Designing a minibinder against a PD(D/E)XK endonuclease domain

A protein surface that mixes charged groups, hydroxyls and exposed backbone with small nonpolar patches poses a problem of compensation: a binder must repay each polar group for the water it displaces while still fitting closely over the nonpolar ones. Such a site, spread over loops, strands and helices, was presented by a PD(D/E)XK endonuclease domain-containing protein from Pseudomonadota.

Target sequence, possibly one domain of the protein: MEFIGKFGEHFVLAELLRRNIESYLAIKSNQENYDITVVLKDLVVKRLQVKSTNLQNDSTNNATDITDKGYDYLVLVVVDVGETKTYIMTKSEVDHIRDNKSKLYVSQKSKEKGCYVVRPSFESHLERWDKIVRT

Starting design, a helical minibinder of 88 residues: NLSLEEKRRIRRRRAANLLREAEEDIAEILAEGGGASAEEKEEAIEFQRQQMDGLVEQAVRVGDPAFEAEVRRRARLSLRRLRRLRSQ

The two are predicted to dock like this:
Amino acid sequence: MEFIGKFGEHFVLAELLRRNIESYLAIKSNQENYDITVVLKDLVVKRLQVKSTNLQNDSTNNATDITDKGYDYLVLVVVDVGETKTYIMTKSEVDHIRDNKSKLYVSQKSKEKGCYVVRPSFESHLERWDKIVRT
Amino acid sequence: NLSLEEKRRIRRRRAANLLREAEEDIAEILAEGGGASAEEKEEAIEFQRQQMDGLVEQAVRVGDPAFEAEVRRRARLSLRRLRRLRSQ
């Protein structure tokens, strides 16, 4: 998928809007840090960074860039055969994954892949749109 | 357009690959982990439990009860083996 990044951004926007969550694509000058702005009641604004990956084979080790930036949530869009899955993580959940340096948390091989690997342990974040609307 | 059966086959194979990778991670942790603190060992065990829970959920979505049972069995076996870390 040549335009997977743009697809992922619009996919997340559409999912938010169909759930009646007021959302906008970030303007170009802000996109280095986040891709979507969510507007909630009482002037609460949340910033979402969208990262997308396409599973094109049987590999489970596709890299995902989770570099720390000015977002409140990271939304991982995984395009798979016959479905698109969305994982929603708070900034602190992402920070925990990125900054975990425990020698035994995962194997050395998996640790070196840290912030670039989609893992089954992400399943607890699957379709957790409820995280975004919490005040 | 992939048929329903083709989608199931791909998802089944992918879940099997994830399980194999998790089993390899546990084997490596057991081989290398004897010098770690008790806290680090418990963190590793809990992380791998979460990993296996996610694999089981993926296996359930394949829609193949025999495959789901195999994944559950191997996940339990791997986590039991990982608990040996406590005595190293």
């Amino acid at each position: 998928m040549e335009f997977i990044g743009k697809f992922g951004e619009h996919f997340v926007l559409a999912e938010l809007l169909r759930r009646n969550i007021e959302s906008y694509l970030a303007i170009k000058s802000n996109q280095e840090n986040y891709d979507i702005t969510v507007v909630l009641k009482d002037l609460v604004v949340k910033r979402l960074q969208v990262k997308s990956t396409n599973l094109q084979n049987d590999s489970t080790n596709n890299a995902t860039d989770i570099t720390d930036k000015g977002y409140d949530y990271l939304v991982l869009v995984v395009v798979d055969v016959g479905e698109t899955k969305t994982y929603i993580m708070t900034k602190s959940e992402v920070d925990h994954i990125r900054d975990n340096k425990s020698k035994l948390y995962v194997s050395q091989k998996s640790k070196e892949k840290g912030c670039y690997v989609v893992r089954p342990s992400f399943e607890s974040h699957l379709e957790r749109w409820d995280k975004i609307v919490r005040t | 357009n992939l048929s329903l059966e083709e989608k199931r086959r791909i998802r089944r194979r992918r879940a099997a690959n994830l399980l194999r990778e998790a089993e390899e991670d546990i084997a490596e942790i057991l081989a290398e982990g004897g010098g770690a603190s008790a806290e680090e060992k418990e963190e590793a065990i809990e992380f791998q439990r979460q990993q296996m829970d996610g694999l089981v959920e993926q296996a359930v979505r394949v829609g193949d009860p025999a495959f789901e049972a195999e994944v559950r069995r191997r996940a339990r076996l791997s986590l039991r083996r990982l608990r040996r870390l406590r005595s190293q």

All structures and effects were computed, by comparing predicted interfaces, and none was measured. Each candidate was made by changing binder residues in the best design so far.

1. The first candidate combined D25Q and Q48K. Asp25, on helix 1, hydrogen-bonded to the target's Ser107 and Ser110, while Gln48, on helix 2, grazed its Tyr105. What the pair did was reduce predicted binding, and the starting design stayed. No reliable bound arrangement emerged. A neutral amide may have served the serine hydroxyls less well than a carboxylate, though the new lysine could also have been responsible.

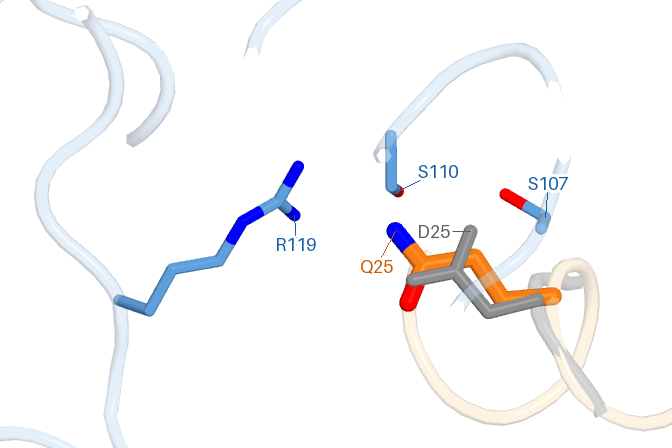
D25Q laid onto the earlier pose near target Ser107, Ser110 and Arg119, with the old side chain gray, the new one orange and target residues blue. Only one of the repeated predictions is pictured each time, with dashes for its possible hydrogen bonds; a bond that most other predictions lack is treated as absent in the text.

2. A44V and F47K both altered helix 2, where Ala44 brushed the target's Leu104 and Tyr105 and Phe47 rested against its Tyr105 and Val106. With these changes, modelled binding suffered, and neither was kept. The binder could not be placed with confidence. A charge in place of an aromatic ring plausibly suited this nonpolar patch poorly, but the valine was not tested separately.

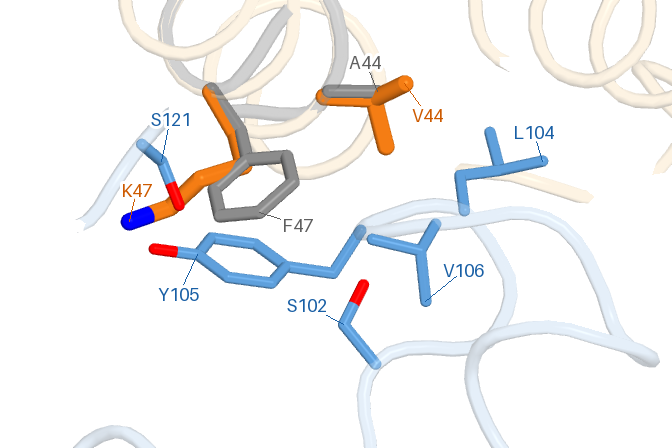
F47K and A44V superimposed on the earlier pose, beside target Leu104, Tyr105 and Val106.

3. R14I replaced a helix 1 arginine that lay against the target's Leu55, hydrogen-bonded to its Asn57 backbone and formed a salt bridge with its Asp80. The predicted consequence was weaker binding, so arginine remained. The new complex was uncertain. Isoleucine offers neither charge nor a side-chain hydrogen bond donor, which suggested that nonpolar contact alone was insufficient here.

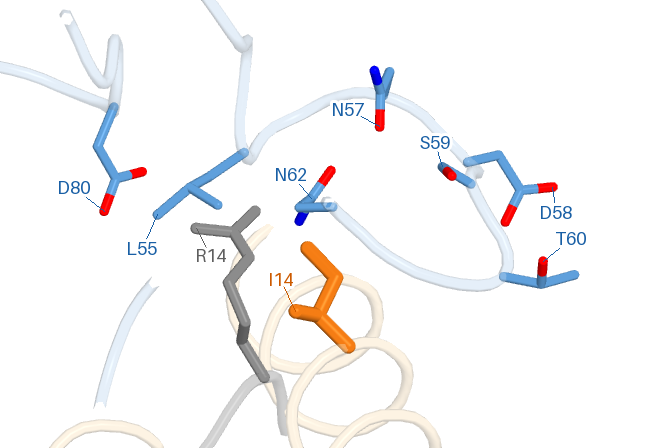
R14I among target residues including Leu55, Asn57 and Asp80.

4. L18P changed the helix 1 leucine that sat against the target's Pro120. The model suggested lower affinity than before, and the change was discarded. No dependable pose was found. Proline lacks the backbone hydrogen needed within a helix, so it probably disturbed helix 1 as well as removing a nonpolar contact.

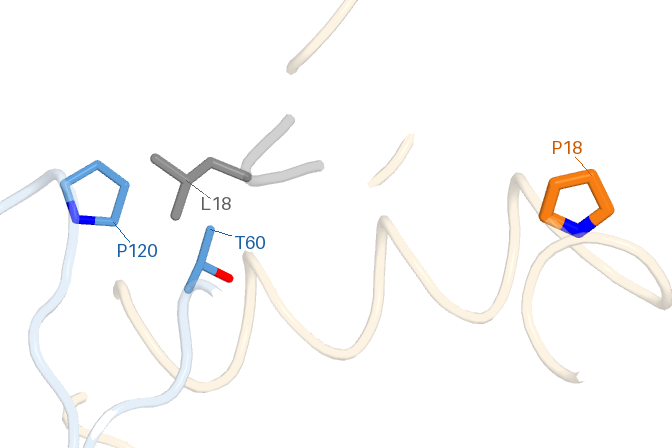
L18P laid onto the earlier pose, with target Thr60 and Pro120.

5. R11H exchanged a helix 1 arginine that hydrogen-bonded to the backbone of the target's Val81 and paired with its Glu83. Binding was predicted to improve on the starting design, and this candidate became the best design so far. His11 kept the backbone hydrogen bond and gave up the salt bridge. That ion pair therefore seemed dispensable, although the contacts did not explain the gain.

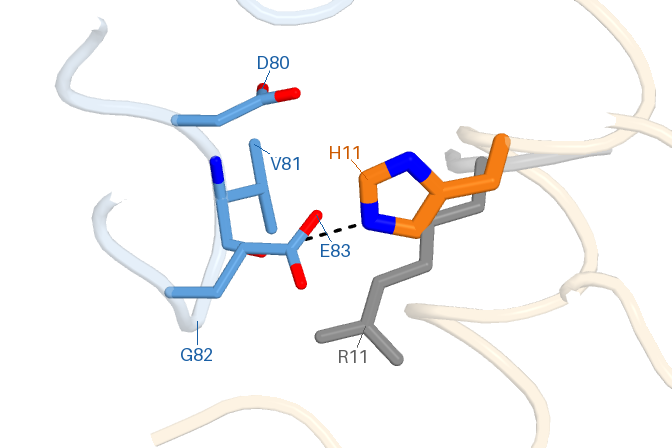
R11H beside target Asp80, Val81, Gly82 and Glu83.

6. E24D, E43M and R61I came together. Glu24, on helix 1, paired with the target's Lys109. On helix 2, Glu43 had no regular partner, and Arg61 bridged to the target's Glu123 while lying near its like-charged Lys85. This candidate was dropped, its expected binding far worse and its placement unresolved. Shortening one charged side chain and removing another may have cost both salt bridges, but the effects could not be separated.

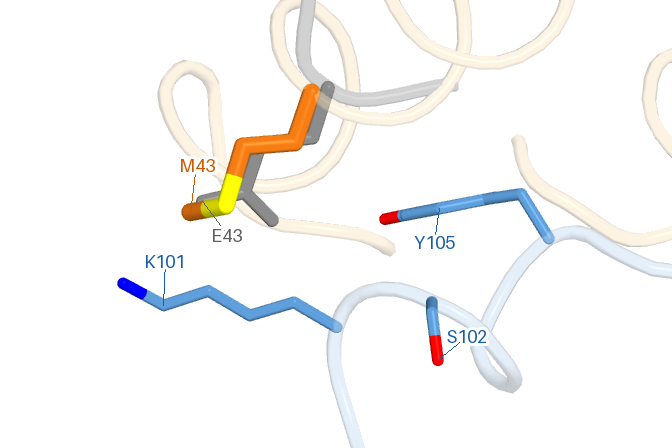
E43M with target Lys101, Ser102 and Tyr105.

7. R14Y was paired with L55F. Arg14 engaged the target's Asp80 and Asn57 backbone, and the binder's own Leu55, on helix 2, lay on the target's Pro120. What these changes did was cut predicted binding sharply, and both were rejected. No trustworthy pose resulted. Tyrosine could not reproduce the salt bridge, and phenylalanine may have crowded the proline.

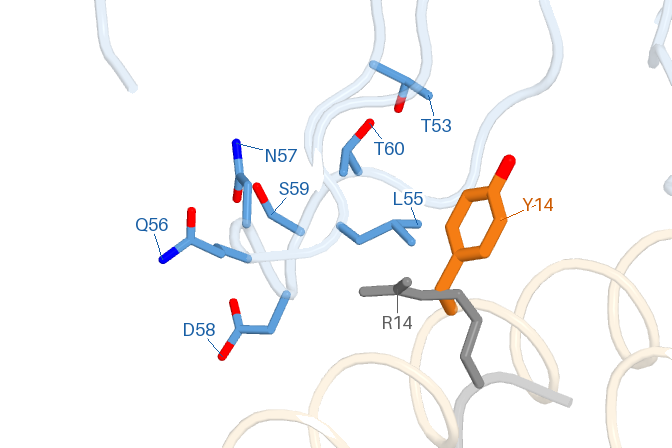
R14Y near target Leu55, Gln56, Asn57 and Asp58.

8. This candidate carried K7N, R14N and Q48L. Lys7, on helix 1, lay against the target's Gly82, Arg14 held its Asp80 and Asn57 backbone, and Gln48 skimmed its Tyr105. As for binding, it suffered greatly in the prediction, and nothing was carried forward. The bound geometry was indeterminate. Asparagine can donate hydrogen bonds but lacks the reach and charge of arginine, one possible cause among the three changes.

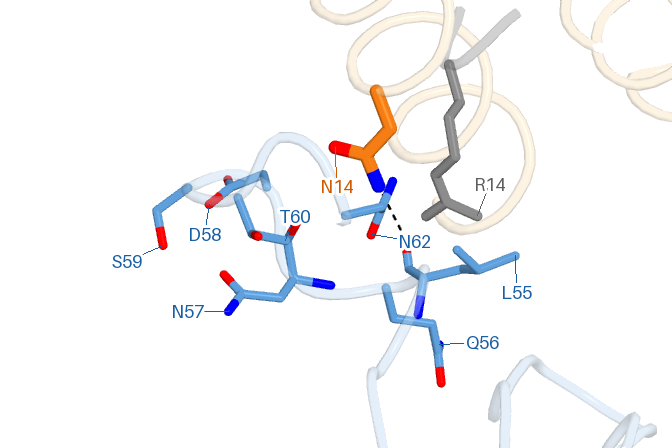
R14N near target Leu55, Asn57, Thr60 and Asn62.

9. I29A, Q48F and R74H fell on helices 1, 2 and 3 respectively. Neither Ile29 nor Arg74 consistently contacted the target in this design, and Gln48 only just reached its Tyr105. The computed consequence was much weaker binding, with no reliable pose, and the set was discarded. The earlier contacts did not account for so large a loss.

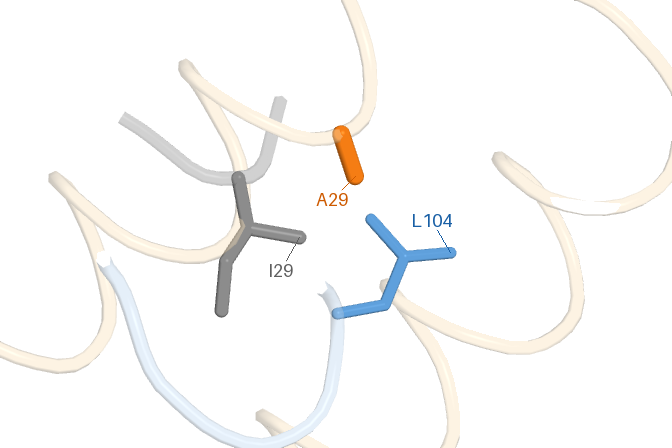
I29A superimposed on the earlier pose, with target Leu104.

10. E28S shortened a helix 1 glutamate that leaned on the target's Ser107. The model suggested that affinity stayed about where it was, and Glu28 was retained. The new serine made only glancing contact with the same residue. Apparently neither the length nor the charge of glutamate contributed much here.

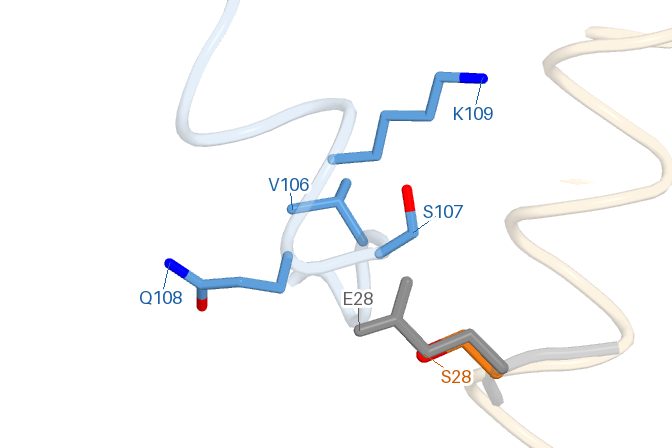
E28S beside target Val106, Ser107, Gln108 and Lys109.

11. R14H was joined by G33S and A44Y. Arg14 bonded to the target's Asp80 and Asn57 backbone, Gly33 lay in a binder loop without a lasting contact, and Ala44 lightly touched the target's Tyr105. Predicted binding was greatly weakened relative to the best design so far, which stood. The complex was poorly defined. A shorter, mostly neutral histidine was unlikely to sustain the salt bridge, and tyrosine may have been too large for position 44.

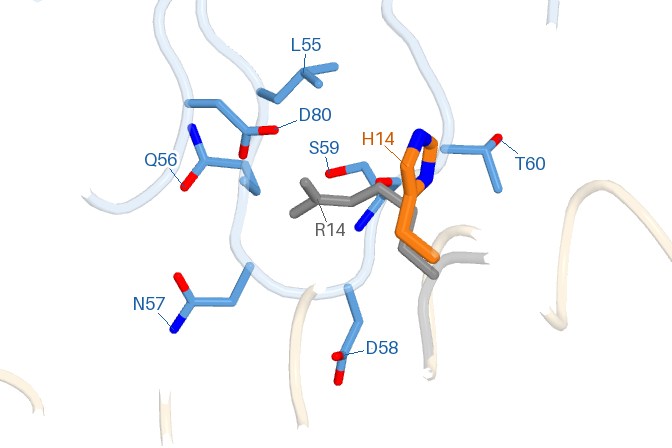
R14H laid onto the earlier pose, near target Leu55, Asn57 and Asp80.

12. R14F, made alone, replaced the same partner of the target's Asp80 and Asn57 backbone. The candidate was set aside, being predicted to bind far worse. It had no convincing placement on the target. With no other change involved, the result implied that a large, flat side chain could not stand in for the charged, hydrogen-bonding guanidinium group.

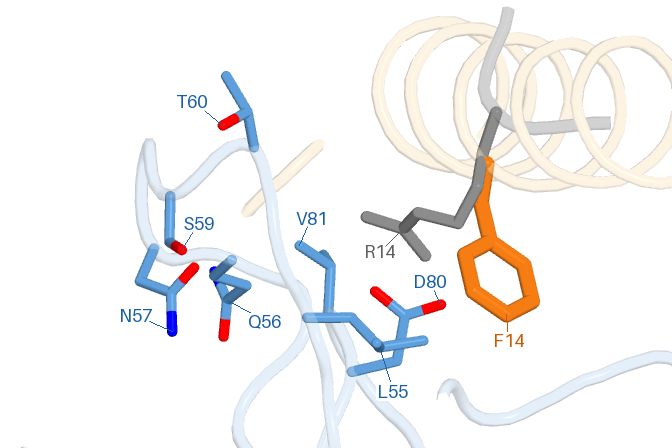
R14F with target Leu55, Asn57, Asp80 and Val81.

13. G54V added a branched side chain to helix 2, where Gly54 made faint contact with the target's Pro120 and Glu123. What it did was reduce modelled binding severely, so glycine stayed. The new contacts could not be established. The helix may have passed too close to the target to leave room for valine.

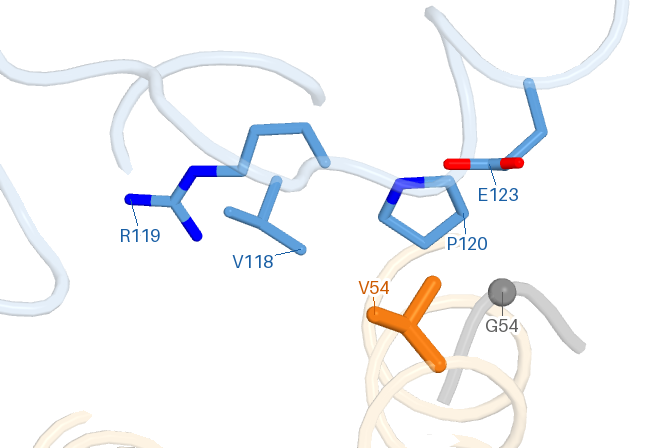
G54V beside target Val118, Arg119, Pro120 and Glu123.

14. L2Y, I10Y and F47Y introduced three tyrosines. Leu2, in the binder's opening loop, grazed the target's Val81, Ile10 on helix 1 rested against that valine, and Phe47 met the target's Val106. Here predicted binding improved greatly, and all three changes joined His11 in the best design so far. Tyr2 settled against the target's Val81, Tyr10 covered its Asp80 and Val81 and hydrogen-bonded to Asp80, and Tyr47 contacted its Tyr105 and Val106. Elsewhere, His11 gained contact with the target's Glu83, while the binder's Arg13 lost a salt bridge to the target's Asp58. A broad ring bearing a hydroxyl plausibly suited a valine next to an aspartate, but no single tyrosine could be credited.

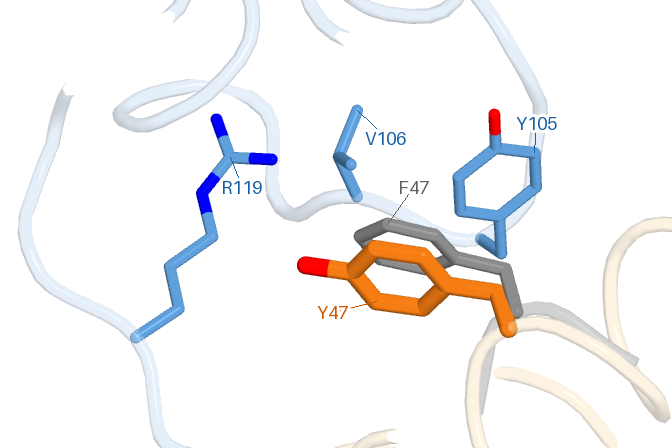
F47Y with target Tyr105, Val106 and Arg119.

15. R14A truncated Arg14, which still paired with the target's Asp80 but now hydrogen-bonded to its Leu55 backbone. The consequence was a steep fall in expected binding, and the change was rejected. No secure pose remained, suggesting that the new tyrosines could not make up for the loss of nearly the whole arginine side chain.

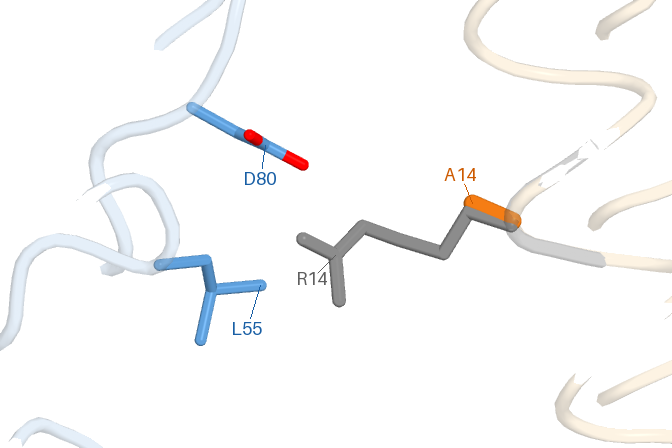
R14A superimposed on the earlier pose, with target Leu55 and Asp80.

16. Q51E and Q58M changed two glutamines on helix 2. Gln51 hydrogen-bonded to the side chain and backbone of the target's Ser121, and Gln58 to its Glu123. The model suggested higher affinity than before, and both changes were carried forward. Glu51 preserved the serine bonds and added packing and a salt bridge with the target's Arg119. Met58 lost the hydrogen bond but lay across the target's Pro120 and Glu123. The gain could have come from charge pairing, better cover of the proline, or both.

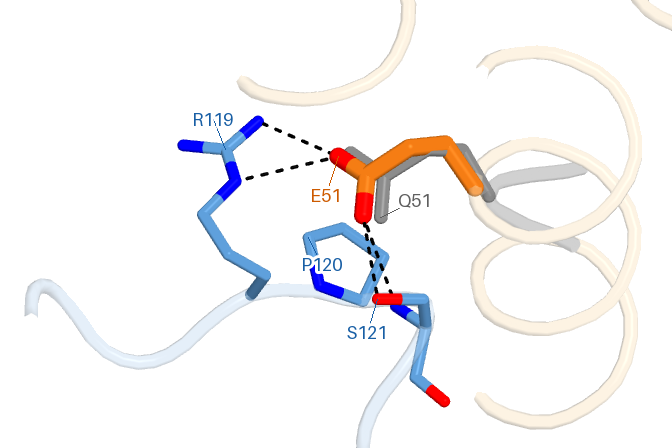
Q51E beside target Arg119, Pro120 and Ser121.

17. The next changes were R14L, A44I and M58R. Arg14 engaged the target's Leu55 and Asp80, Ala44 now sat against its Tyr105, and Met58 covered its Pro120 and Glu123. Computed binding was much weaker than for the best design so far, which was retained. The pose was unreliable. A lost salt bridge, crowding at position 44 and a charge brought against the proline were all possible causes.

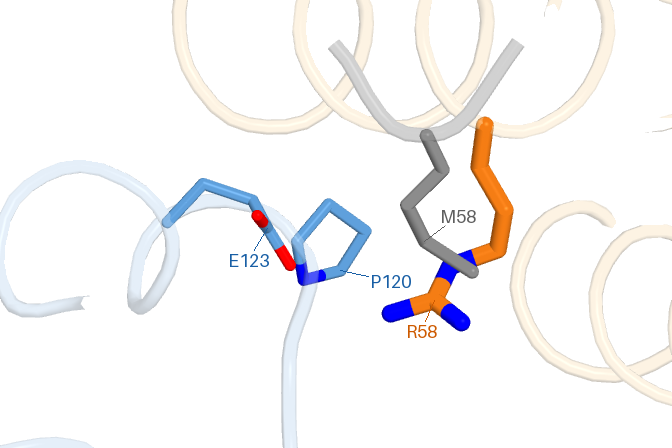
M58R with target Pro120 and Glu123.

18. R14F was tried again, now in a design where Arg14 lay against the target's Leu55, bonded to that residue's backbone and paired with its Asp80. This candidate was dropped because it was predicted to bind worse. This time the contacts could be read: Phe14 still touched the target's Leu55 but made neither polar interaction. The binder's Tyr10 also lost its hydrogen bond and packing with the target's Asp80, and His11 lost contact with that residue too. Arginine thus appeared to support a wider network around the aspartate.

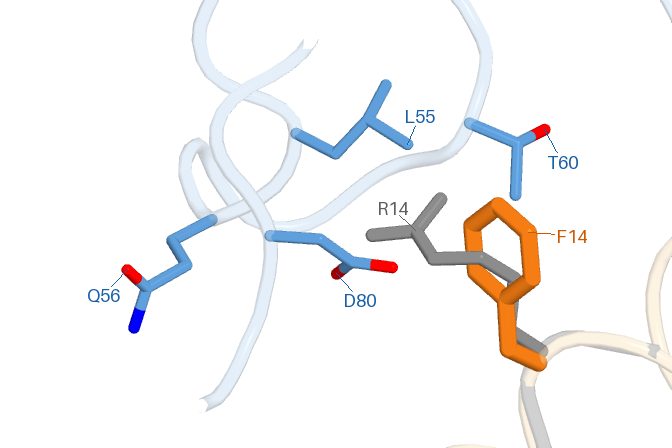
R14F near target Leu55, Gln56, Thr60 and Asp80.

19. E24M, G54S and R61Y were combined. Glu24 paired with the target's Lys109, Gly54 brushed its Pro120 and Glu123, and Arg61 bridged to its Glu123 and rested on its Leu126, close to its Lys85. Under these changes, modelled binding suffered heavily, and none was adopted. The binder's position was left in doubt. Removing the charges behind both salt bridges was a likely cause, although serine at position 54 may also have interfered.

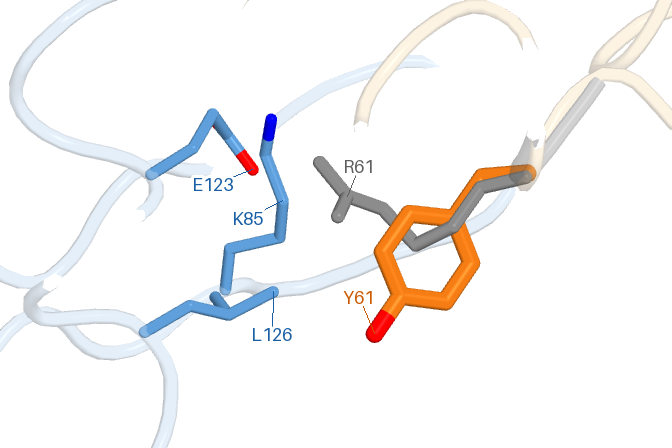
R61Y laid onto the earlier pose, with target Lys85, Glu123 and Leu126.

The best design overall was candidate 16, which carried L2Y, I10Y, R11H, F47Y, Q51E and Q58M. It was predicted to bind far better than the starting design, and its interface was modelled with confidence.

Final sequence: NYSLEEKRRYHRRRAANLLREAEEDIAEILAEGGGASAEEKEEAIEYQRQEMDGLVEMAVRVGDPAFEAEVRRRARLSLRRLRRLRSQ

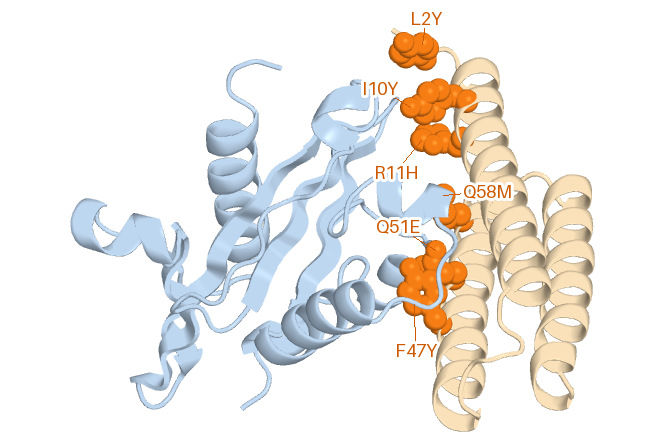
The whole final complex, with the target pale blue, the binder pale orange and the side chains that differ from the start as orange spheres.

The predictions most consistently favored arginine at binder position 14, pairing with the target's Asp80 and bonding to a nearby loop backbone. Around it they favored histidine at 11 and tyrosines at 2 and 10, all meeting the target between Asp80 and Glu83. Those tyrosines were tested only together with Tyr47, which was not among the final design's main contacts.

Over the target's Pro120, the favored design placed nonpolar side chains: leucines at 18 and 55 and methionine at 58. Its polar groups met complementary partners, with Asp25 facing the target's Ser107 and Ser110, Glu51 its Arg119 and Ser121, Glu21 its Lys113, Glu24 its Lys109, and Arg61 its Glu123. Support for most of these came from combined changes, and Glu21 was never varied. Position 28 tolerated serine.

The clearest things to avoid, by these predictions, were an uncharged residue at binder position 14, proline at 18 and valine in place of glycine at 54. Less certainly, they disfavored enlarging Ala44, placing lysine at 47 or disturbing the salt bridges at 24 and 61. Overall, they favored a binder that covered the target's small nonpolar patches while giving the neighboring charges and hydroxyls a partner.